The target was a response regulatory domain-containing protein from Candidatus Lokiarchaeota archaeon.

Target sequence: MVSIFIVEDDLSLQKLYEMMISTFGFKVVGKANNGKEAIEMYNALNNKPNVILMDHRMPVQNGLDTALILLKLKKPPKIIFTSADISIRSRALAIGGLTFLEKPFTVRALHNEIIKALAKS

Starting nanobody, numbered sequentially rather than by an antibody scheme: QVQLQESGGGLVQAGGSLKLSCTASGLTFSNYIMGWFRQIARKKREFVASILGSGGGTNYLDSVKGRFIISRDDAKNTLYLQMNSLKPEDTAVYYCAAIDLDTTFFGNENFAYWGQGTQVTVSS

The predicted pose of the binder on its target:
């Protein structure tokens, strides 16, 4: 089953993501509220997620700094950035993010980007 | 404009079957993910099954796979959930949901339309 890790500090948006991902037929294996928590939880997972949904503006540690750490791992995760801050798009992709979803985006866009990420080896 | 009405709930003994229906108006199935969710008392509403609008692909909660079958009748604009081999833990209020694929869900609490719910009670 396709597994998704959500990194998002807005609890209402976390809940919406979890509902959407379930209706897509995927499983949420973790939910982190900031970048520091995300790294701790990711490292603790025995089976790494297929895709990470990564918000940028979060307390403690932002999405770009978090992704820099995760993308340097021996087997880096697939990261889809989500943000209303378009100024970080070029940097998010340059550090190795698979794609950038500018908020607001549609349900179709989220589904399509996850499917595209899964098709990449 | 979108309206969903569930029916077919009731009381059934463990091992029995029920078929839920959800009549939809104001939507075309190809633009939506149609699904069933359930709410067990004092718990979060949980995903049960979905059917994708254009491809008809189906997805199920692991605990109901092989027992529940989601289907639809496009001519009647009706979504179904055939529930077989029912267990007491399947007792819940079952909700029909329609999720508009082209809605944006940031700041839009109405990304999904919900029915009123139908009670399913499975006695031991």
């Amino acid at each position: 089953m396709v597994s998704i890790f959500i990194v998002e500090d807005d609890l209402s948006l976390q809940k919406l993501y979890e509902m959407m991902i379930s209706t897509f037929g995927f499983k949420v294996v973790g939910k982190a509220n900031n970048g520091k928590e995300a790294i701790e939880m990711y490292n603790a997972l025995n089976n790494k997620p297929n895709v990470i949904l990564m918000d940028h503006r979060m307390p403690v540690q932002n999405g770009l700094d978090t992704a820099l750490i995760l993308l340097k791992l021996k087997k880096p995760p697939k990261i889809i950035f989500t943000s209303a801050d378009i100024s970080i798009r070029s940097r998010a992709l340059a550090i190795g993010g698979l794609t950038f979803l500018e908020k607001p985006f549609t349900v179709r866009a989220l589904h399509n980007e996850i499917i595209k990420a899964l098709a990449k080896s | 404009q979108v309206q969903l009405q569930e029916s077919g709930g009731g009381l059934v003994q463990a091992g029995g079957s029920l078929k839920l229906s959800c009549t939809a108006s104001g939507l075309t199935f190809s633009n939506y993910i149609m699904g069933w969710f359930r709410q067990i008392a004092r718990k979060k509403r949980e995903f049960v099954a979905s059917i994708l609008g254009s491809g008809g692909g189906t997805n199920y909660l692991d605990s109901v796979k092989g027992r529940f079958i989601i289907s639809r009748d496009d001519a009647k604009n009706t979504l179904y959930l055939q529930m077989n081999s029912l267990k007491p833990e399947d007792t819940a209020v079952y909700y029909c949901a329609a999720i508009d694929l082209d809605t944006t869900f940031f700041g839009n609490e109405n990304f999904a339309y919900w029915g009123q719910g139908t009670q399913v009670t499975v006695s031991s």

All structures and outcomes here were computed, and none was measured in an experiment.

Trial 1 made D102F+T104L+F105L in the binder's CDR3. D102 had formed a salt bridge with target R108, T104 had touched target P104 and F105, and binder F105 had rested on a hydrophobic patch including target L16, Y17 and V107. Predicted affinity declined sharply, and the starting design was kept. The variant could not be placed reliably. Losing the salt bridge may have contributed, but the edits were not separated.

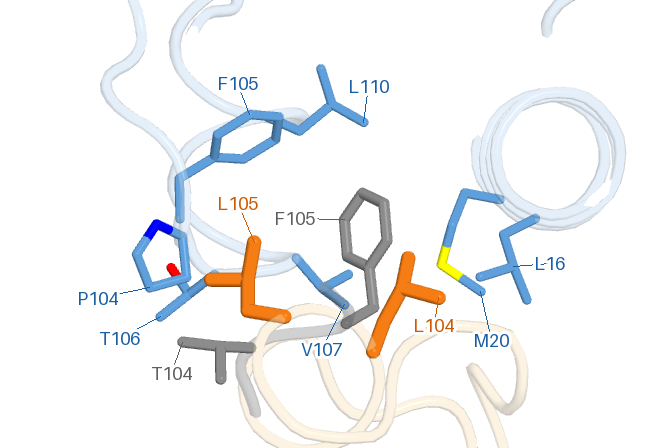
F105L and T104L on the earlier pose near target L16, P104 and F105, with old side chains gray, new ones orange and target residues blue. Throughout, dashed lines are the polar contacts of just the one model drawn; only those that persist from model to model count as bonds in the text.

Trial 2 made L52Y+F105L. L52, in CDR2, had no consistent contact, while binder F105 occupied the hydrophobic patch. Together, the edits appeared to favor binding in the prediction, and both were carried forward. Y52 only grazed target H111. L105 lay against target L16, M20 and V107 and made a backbone hydrogen bond with target F105. The smaller leucine may have let the backbones approach, though neither edit could be credited alone.

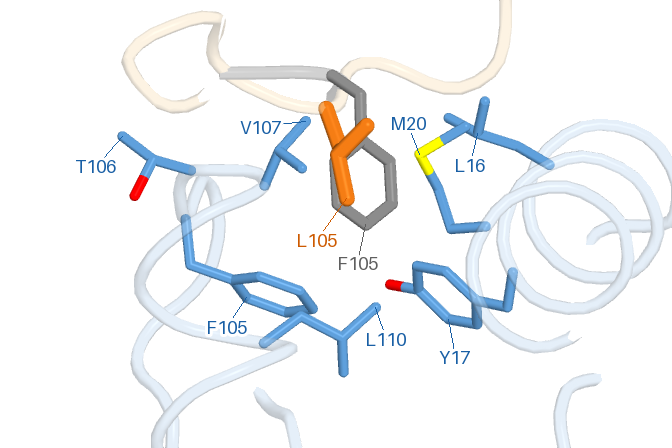
F105L among target L16, Y17, M20, F105 and V107.

Trial 3 made F111L in CDR3, where the phenylalanine touched target L16, M19 and M20. The computed binding call was essentially no change, and F111 stayed. Leucine reached the same three residues, suggesting that hydrophobic cover mattered more here than an aromatic ring.

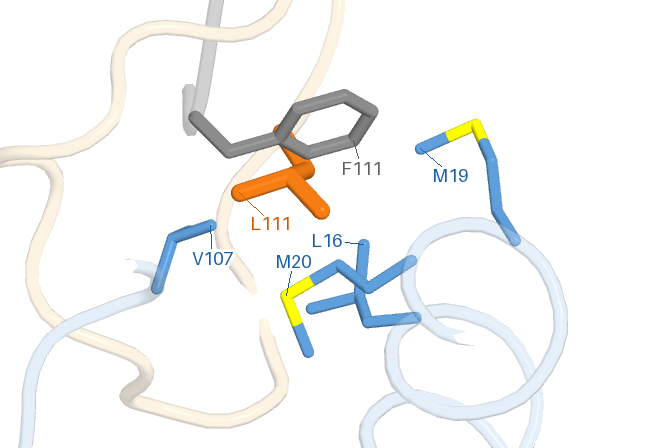
F111L beside target L16, M19 and M20.

Trial 4 made D102E+T104E+A112D in CDR3. D102 paired with target R108, T104 touched target P104, and A112 had no regular partner. Predicted affinity improved greatly, and this became the best design so far. E102 kept the salt bridge and also packed against R108, plausibly through its longer side chain. E104 reached target P104 and F105, while D112 remained out of contact. Binder S50 now hydrogen-bonded to target T23's side chain instead of its backbone. The gain belonged to the three edits jointly.

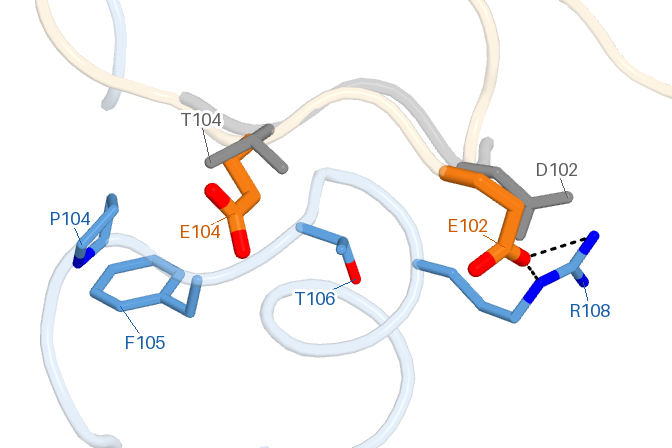
T104E and D102E near target P104, F105 and R108.

Trial 5 made Y52D. In the best design so far, this tyrosine lay against target T23, F24 and H111. Taken on its own, the edit was predicted to disfavor binding strongly and was dropped. D52 held no lasting contact, the binder shifted, and S50 lost its hydrogen bond to target T23. A short, charged side chain probably could not replace the ring's packing.

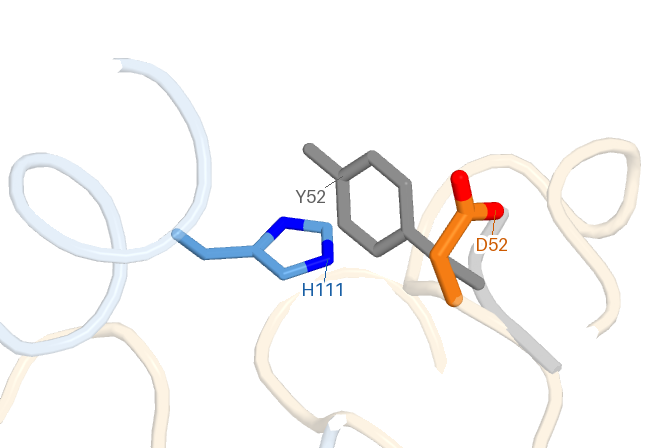
Y52D near target H111, with the old binder laid onto the new pose.

Trial 6 made E102F, replacing the glutamate paired with target R108. The computed binding call was a loss, so E102 stayed. Phenylalanine still touched R108, but the salt bridge was gone, as was binder L101's packing on that arginine. Contact alone apparently did not substitute for a complementary charge.

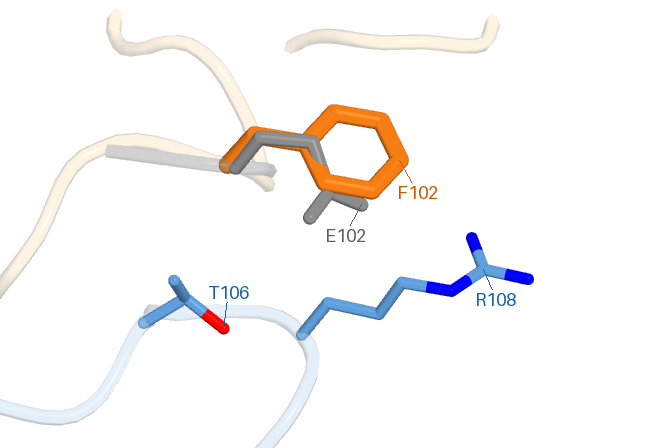
E102F beside target T106 and R108.

Trial 7 made I33R+S50Y+F106I. I33, in CDR1, touched target T23 and F24, S50 hydrogen-bonded to T23, and F106 brushed target L13 and L16. Predicted affinity fell steeply, and the edits were discarded. No dependable binding geometry emerged. Two larger side chains may have crowded T23, but the cause was not isolated.

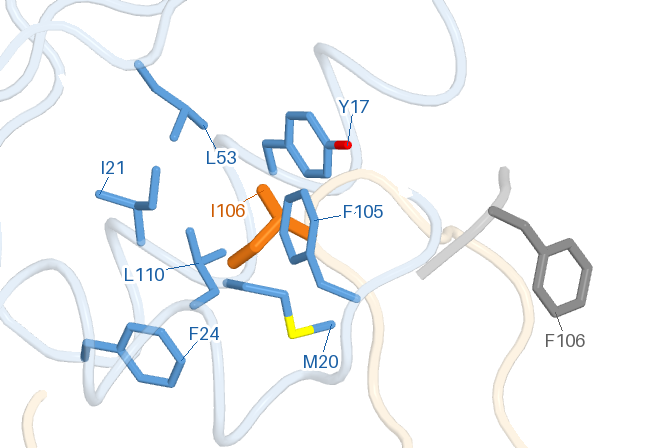
F106I on the earlier pose, with target Y17, M20, F24 and F105.

Trial 8 made L105I+N110Y in CDR3. L105 sat on target L16, Y17, M20 and V107, and N110 touched L16. The pair appeared strongly unfavorable for modelled binding and was not kept. I105 preserved leucine's contacts and backbone hydrogen bond, but Y110 hardly reached L16. Binder I99 and F111 lost target M20, and F37 lost target M19. Either isoleucine's branching near the backbone or tyrosine's bulk could have disturbed the surrounding packing.

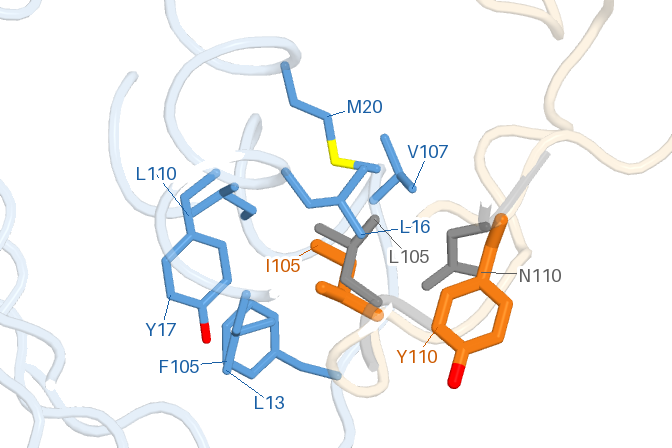
L105I and N110Y near target L13, L16, Y17 and M20.

Trial 9 made E104T, restoring the starting residue where glutamate touched target P104 and F105. The computed binding call was about even, and E104 was retained. Threonine still touched target F105. The charge therefore seemed dispensable, suggesting that trial 4's gain came mainly from D102E, A112D or both.

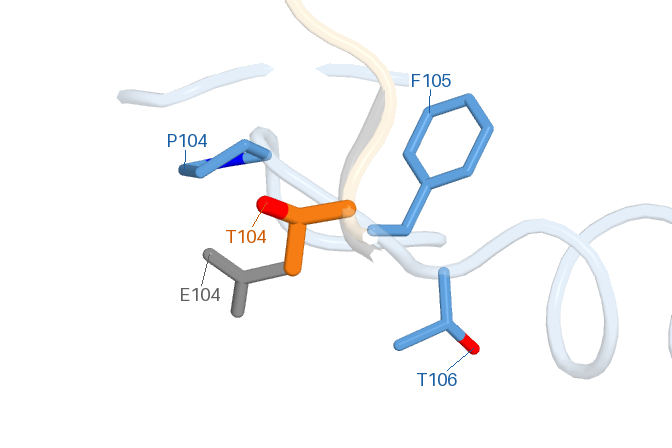
E104T beside target P104, F105 and T106.

Trial 10 made Y52F, removing only the hydroxyl from the ring against target T23, F24 and H111. Predicted affinity dropped markedly, and Y52 stayed. F52 kept only H111, while binder S50 lost its hydrogen bond to target T23 and F47 lost target M19. The hydroxyl may have helped position the ring, but it had shown no hydrogen bond to the target, so the contacts did not fully explain the loss.

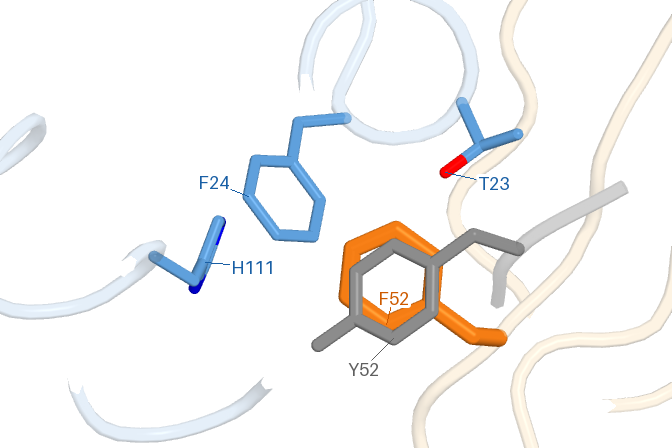
Y52F near target T23, F24 and H111.

Trial 11 made Y52K at the same contact with target T23, F24 and H111. By itself, the edit was predicted to disfavor binding heavily and was set aside. The complex could not be modelled with confidence. With an acid, a base and a bare ring all faring poorly, the site seemed to prefer tyrosine's combination of flat shape and polar tip.

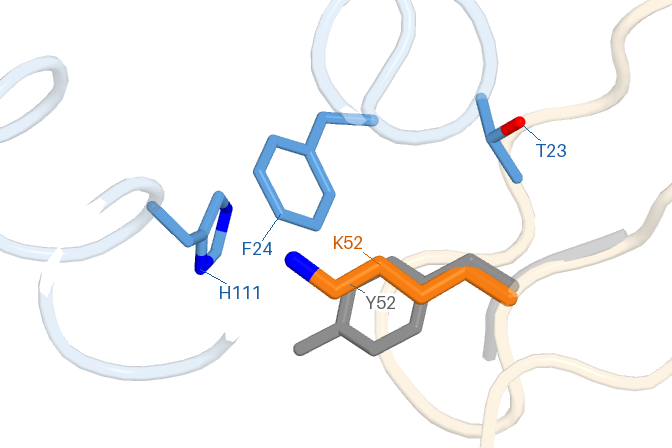
Y52K on the earlier pose beside target T23, F24 and H111.

Trial 12 made G107P in CDR3, where glycine skimmed target S12, L13 and L16. The computed binding call was a gain, and the variant became the best design so far. P107 packed against target D10 and L13, and neighboring binder N108 gained hydrogen bonds to target S12, including one through the backbone. Proline added contact surface and probably held the loop in a suitable shape.

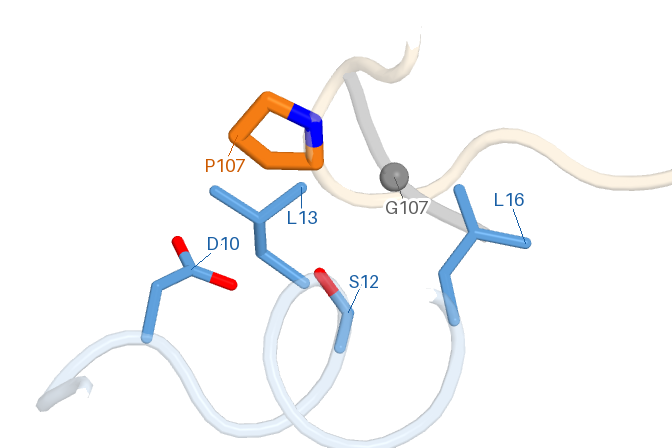
G107P near target D10, S12, L13 and L16.

Trial 13 made I51A in CDR2, where isoleucine had only a marginal contact with target T23. Predicted affinity held roughly steady, and I51 was kept. Alanine's contact was just as faint, so this side chain probably contributed little to the interface.

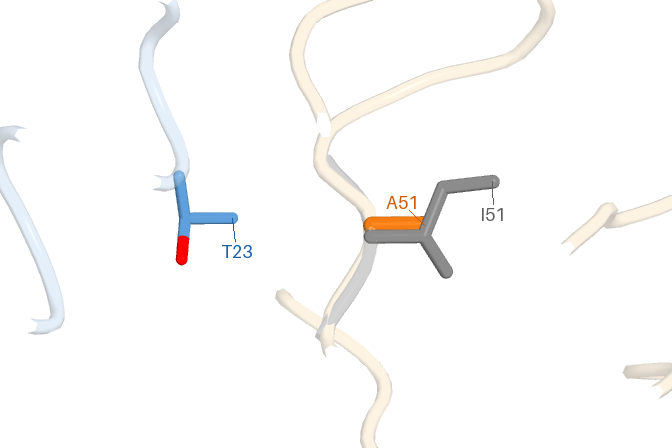
I51A near target T23.

Trial 14 made I33Y+F106Y. I33 rested on target T23 and F24, and F106 on target P104. In combination, the edits were predicted to weaken binding considerably, and neither was adopted. Y33 hydrogen-bonded to target T23 and the M19 backbone but gave up F24, while Y106 stayed on P104. Binder Y52 gained a hydrogen bond to target H111, and F111 lost target M20. The new bonds may not have repaid the lost hydrophobic packing, though neither edit was tested alone.

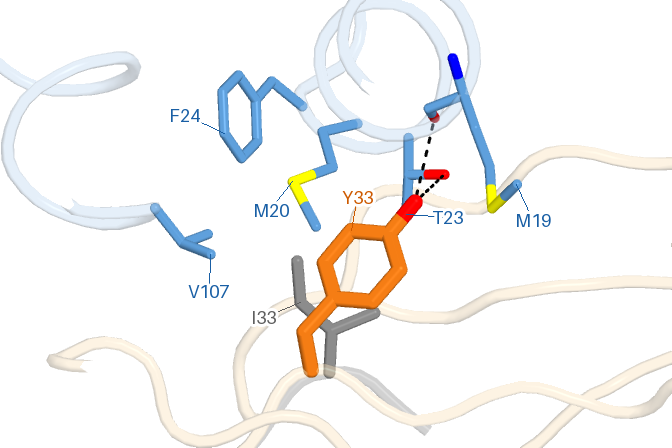
I33Y among target M19, M20, T23 and F24.

Trial 15 made S50R+Y52F+E104D. S50 hydrogen-bonded to target T23, Y52 touched target T23, F24 and H111, and E104 touched target P104 and F105. The computed binding call was a large loss, leaving the best design so far unchanged. R50 and F52 kept their predecessors' partners, but D104 lost target F105, and framework residues F37 and F47 both lost target M19. Y52F had fared poorly alone and might have accounted for much of this.

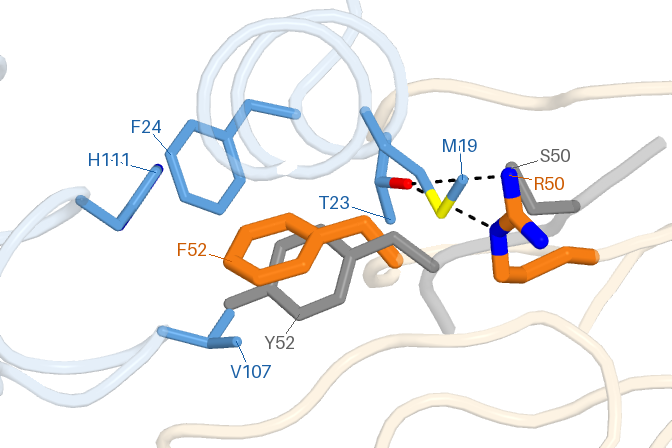
Y52F and S50R near target M19, T23, F24 and H111.

Trial 16 made E104P+L105R+F111K. E104 touched target P104 and F105, L105 filled the hydrophobic patch, and F111 covered target M19 and M20. Predicted affinity declined severely, and the edits were dropped. No trustworthy arrangement was found. Two positive charges on nonpolar surface were a likely cause, although proline could also have distorted the loop.

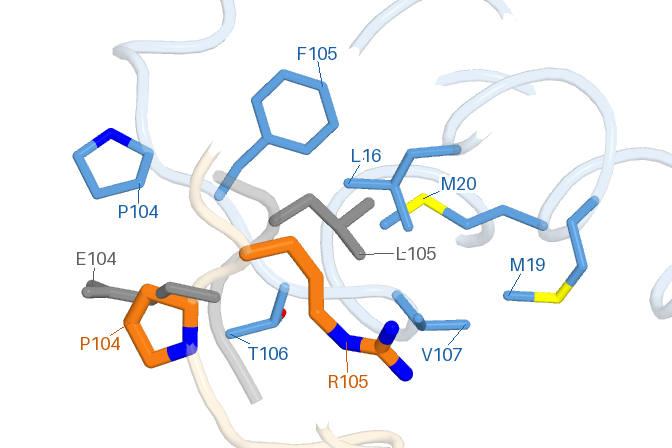
L105R and E104P with target L16, M20, P104 and F105.

Trial 17 made L105Q, where leucine touched target L16, Y17, M20, F105 and V107. On its own, the edit appeared to disfavor modelled binding strongly, and L105 stayed. The variant had no reliable placement on the target. Glutamine is close to leucine in size, so burying its polar amide was the probable cost.

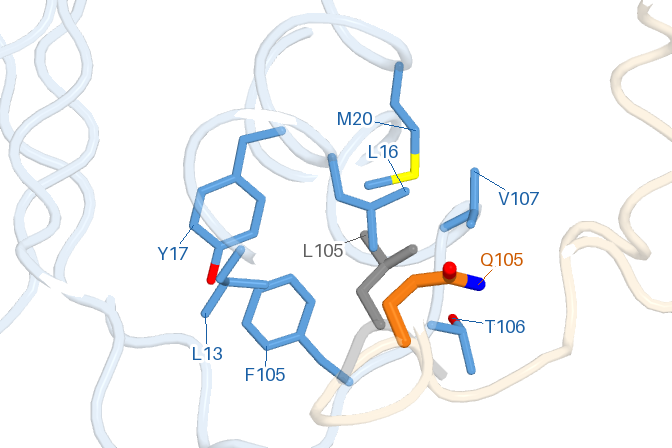
L105Q among target L16, Y17, M20, F105 and V107.

The best design overall came from trial 12 and carried L52Y+D102E+T104E+F105L+G107P+A112D. Its interface was confidently modelled, and its predicted binding was far better than the start's.

Final sequence: QVQLQESGGGLVQAGGSLKLSCTASGLTFSNYIMGWFRQIARKKREFVASIYGSGGGTNYLDSVKGRFIISRDDAKNTLYLQMNSLKPEDTAVYYCAAIDLETELFPNENFDYWGQGTQVTVSS

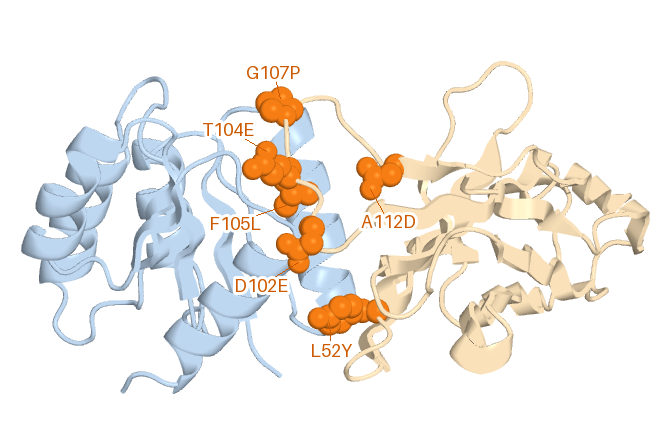
The final complex, with the target pale blue, the binder pale orange and side chains that differ from the start as orange spheres.

Against this target, the predictions favored leucine at binder position 105, on the hydrophobic patch around target L16, Y17, M20 and V107. They favored glutamate at 102 to pair with target R108, tyrosine at 52 against target T23, F24 and H111, and proline at 107 beside target D10 and L13. Binder 111 accepted either phenylalanine or leucine over the target's methionines, 104 accepted glutamate or threonine, and 51 tolerated alanine. The predictions disfavored a polar side chain at 105, loss of the acid at 102, and every replacement tried for Y52. Larger residues at binder 33 and 50, around target T23, also fared poorly, though only in combination with other edits.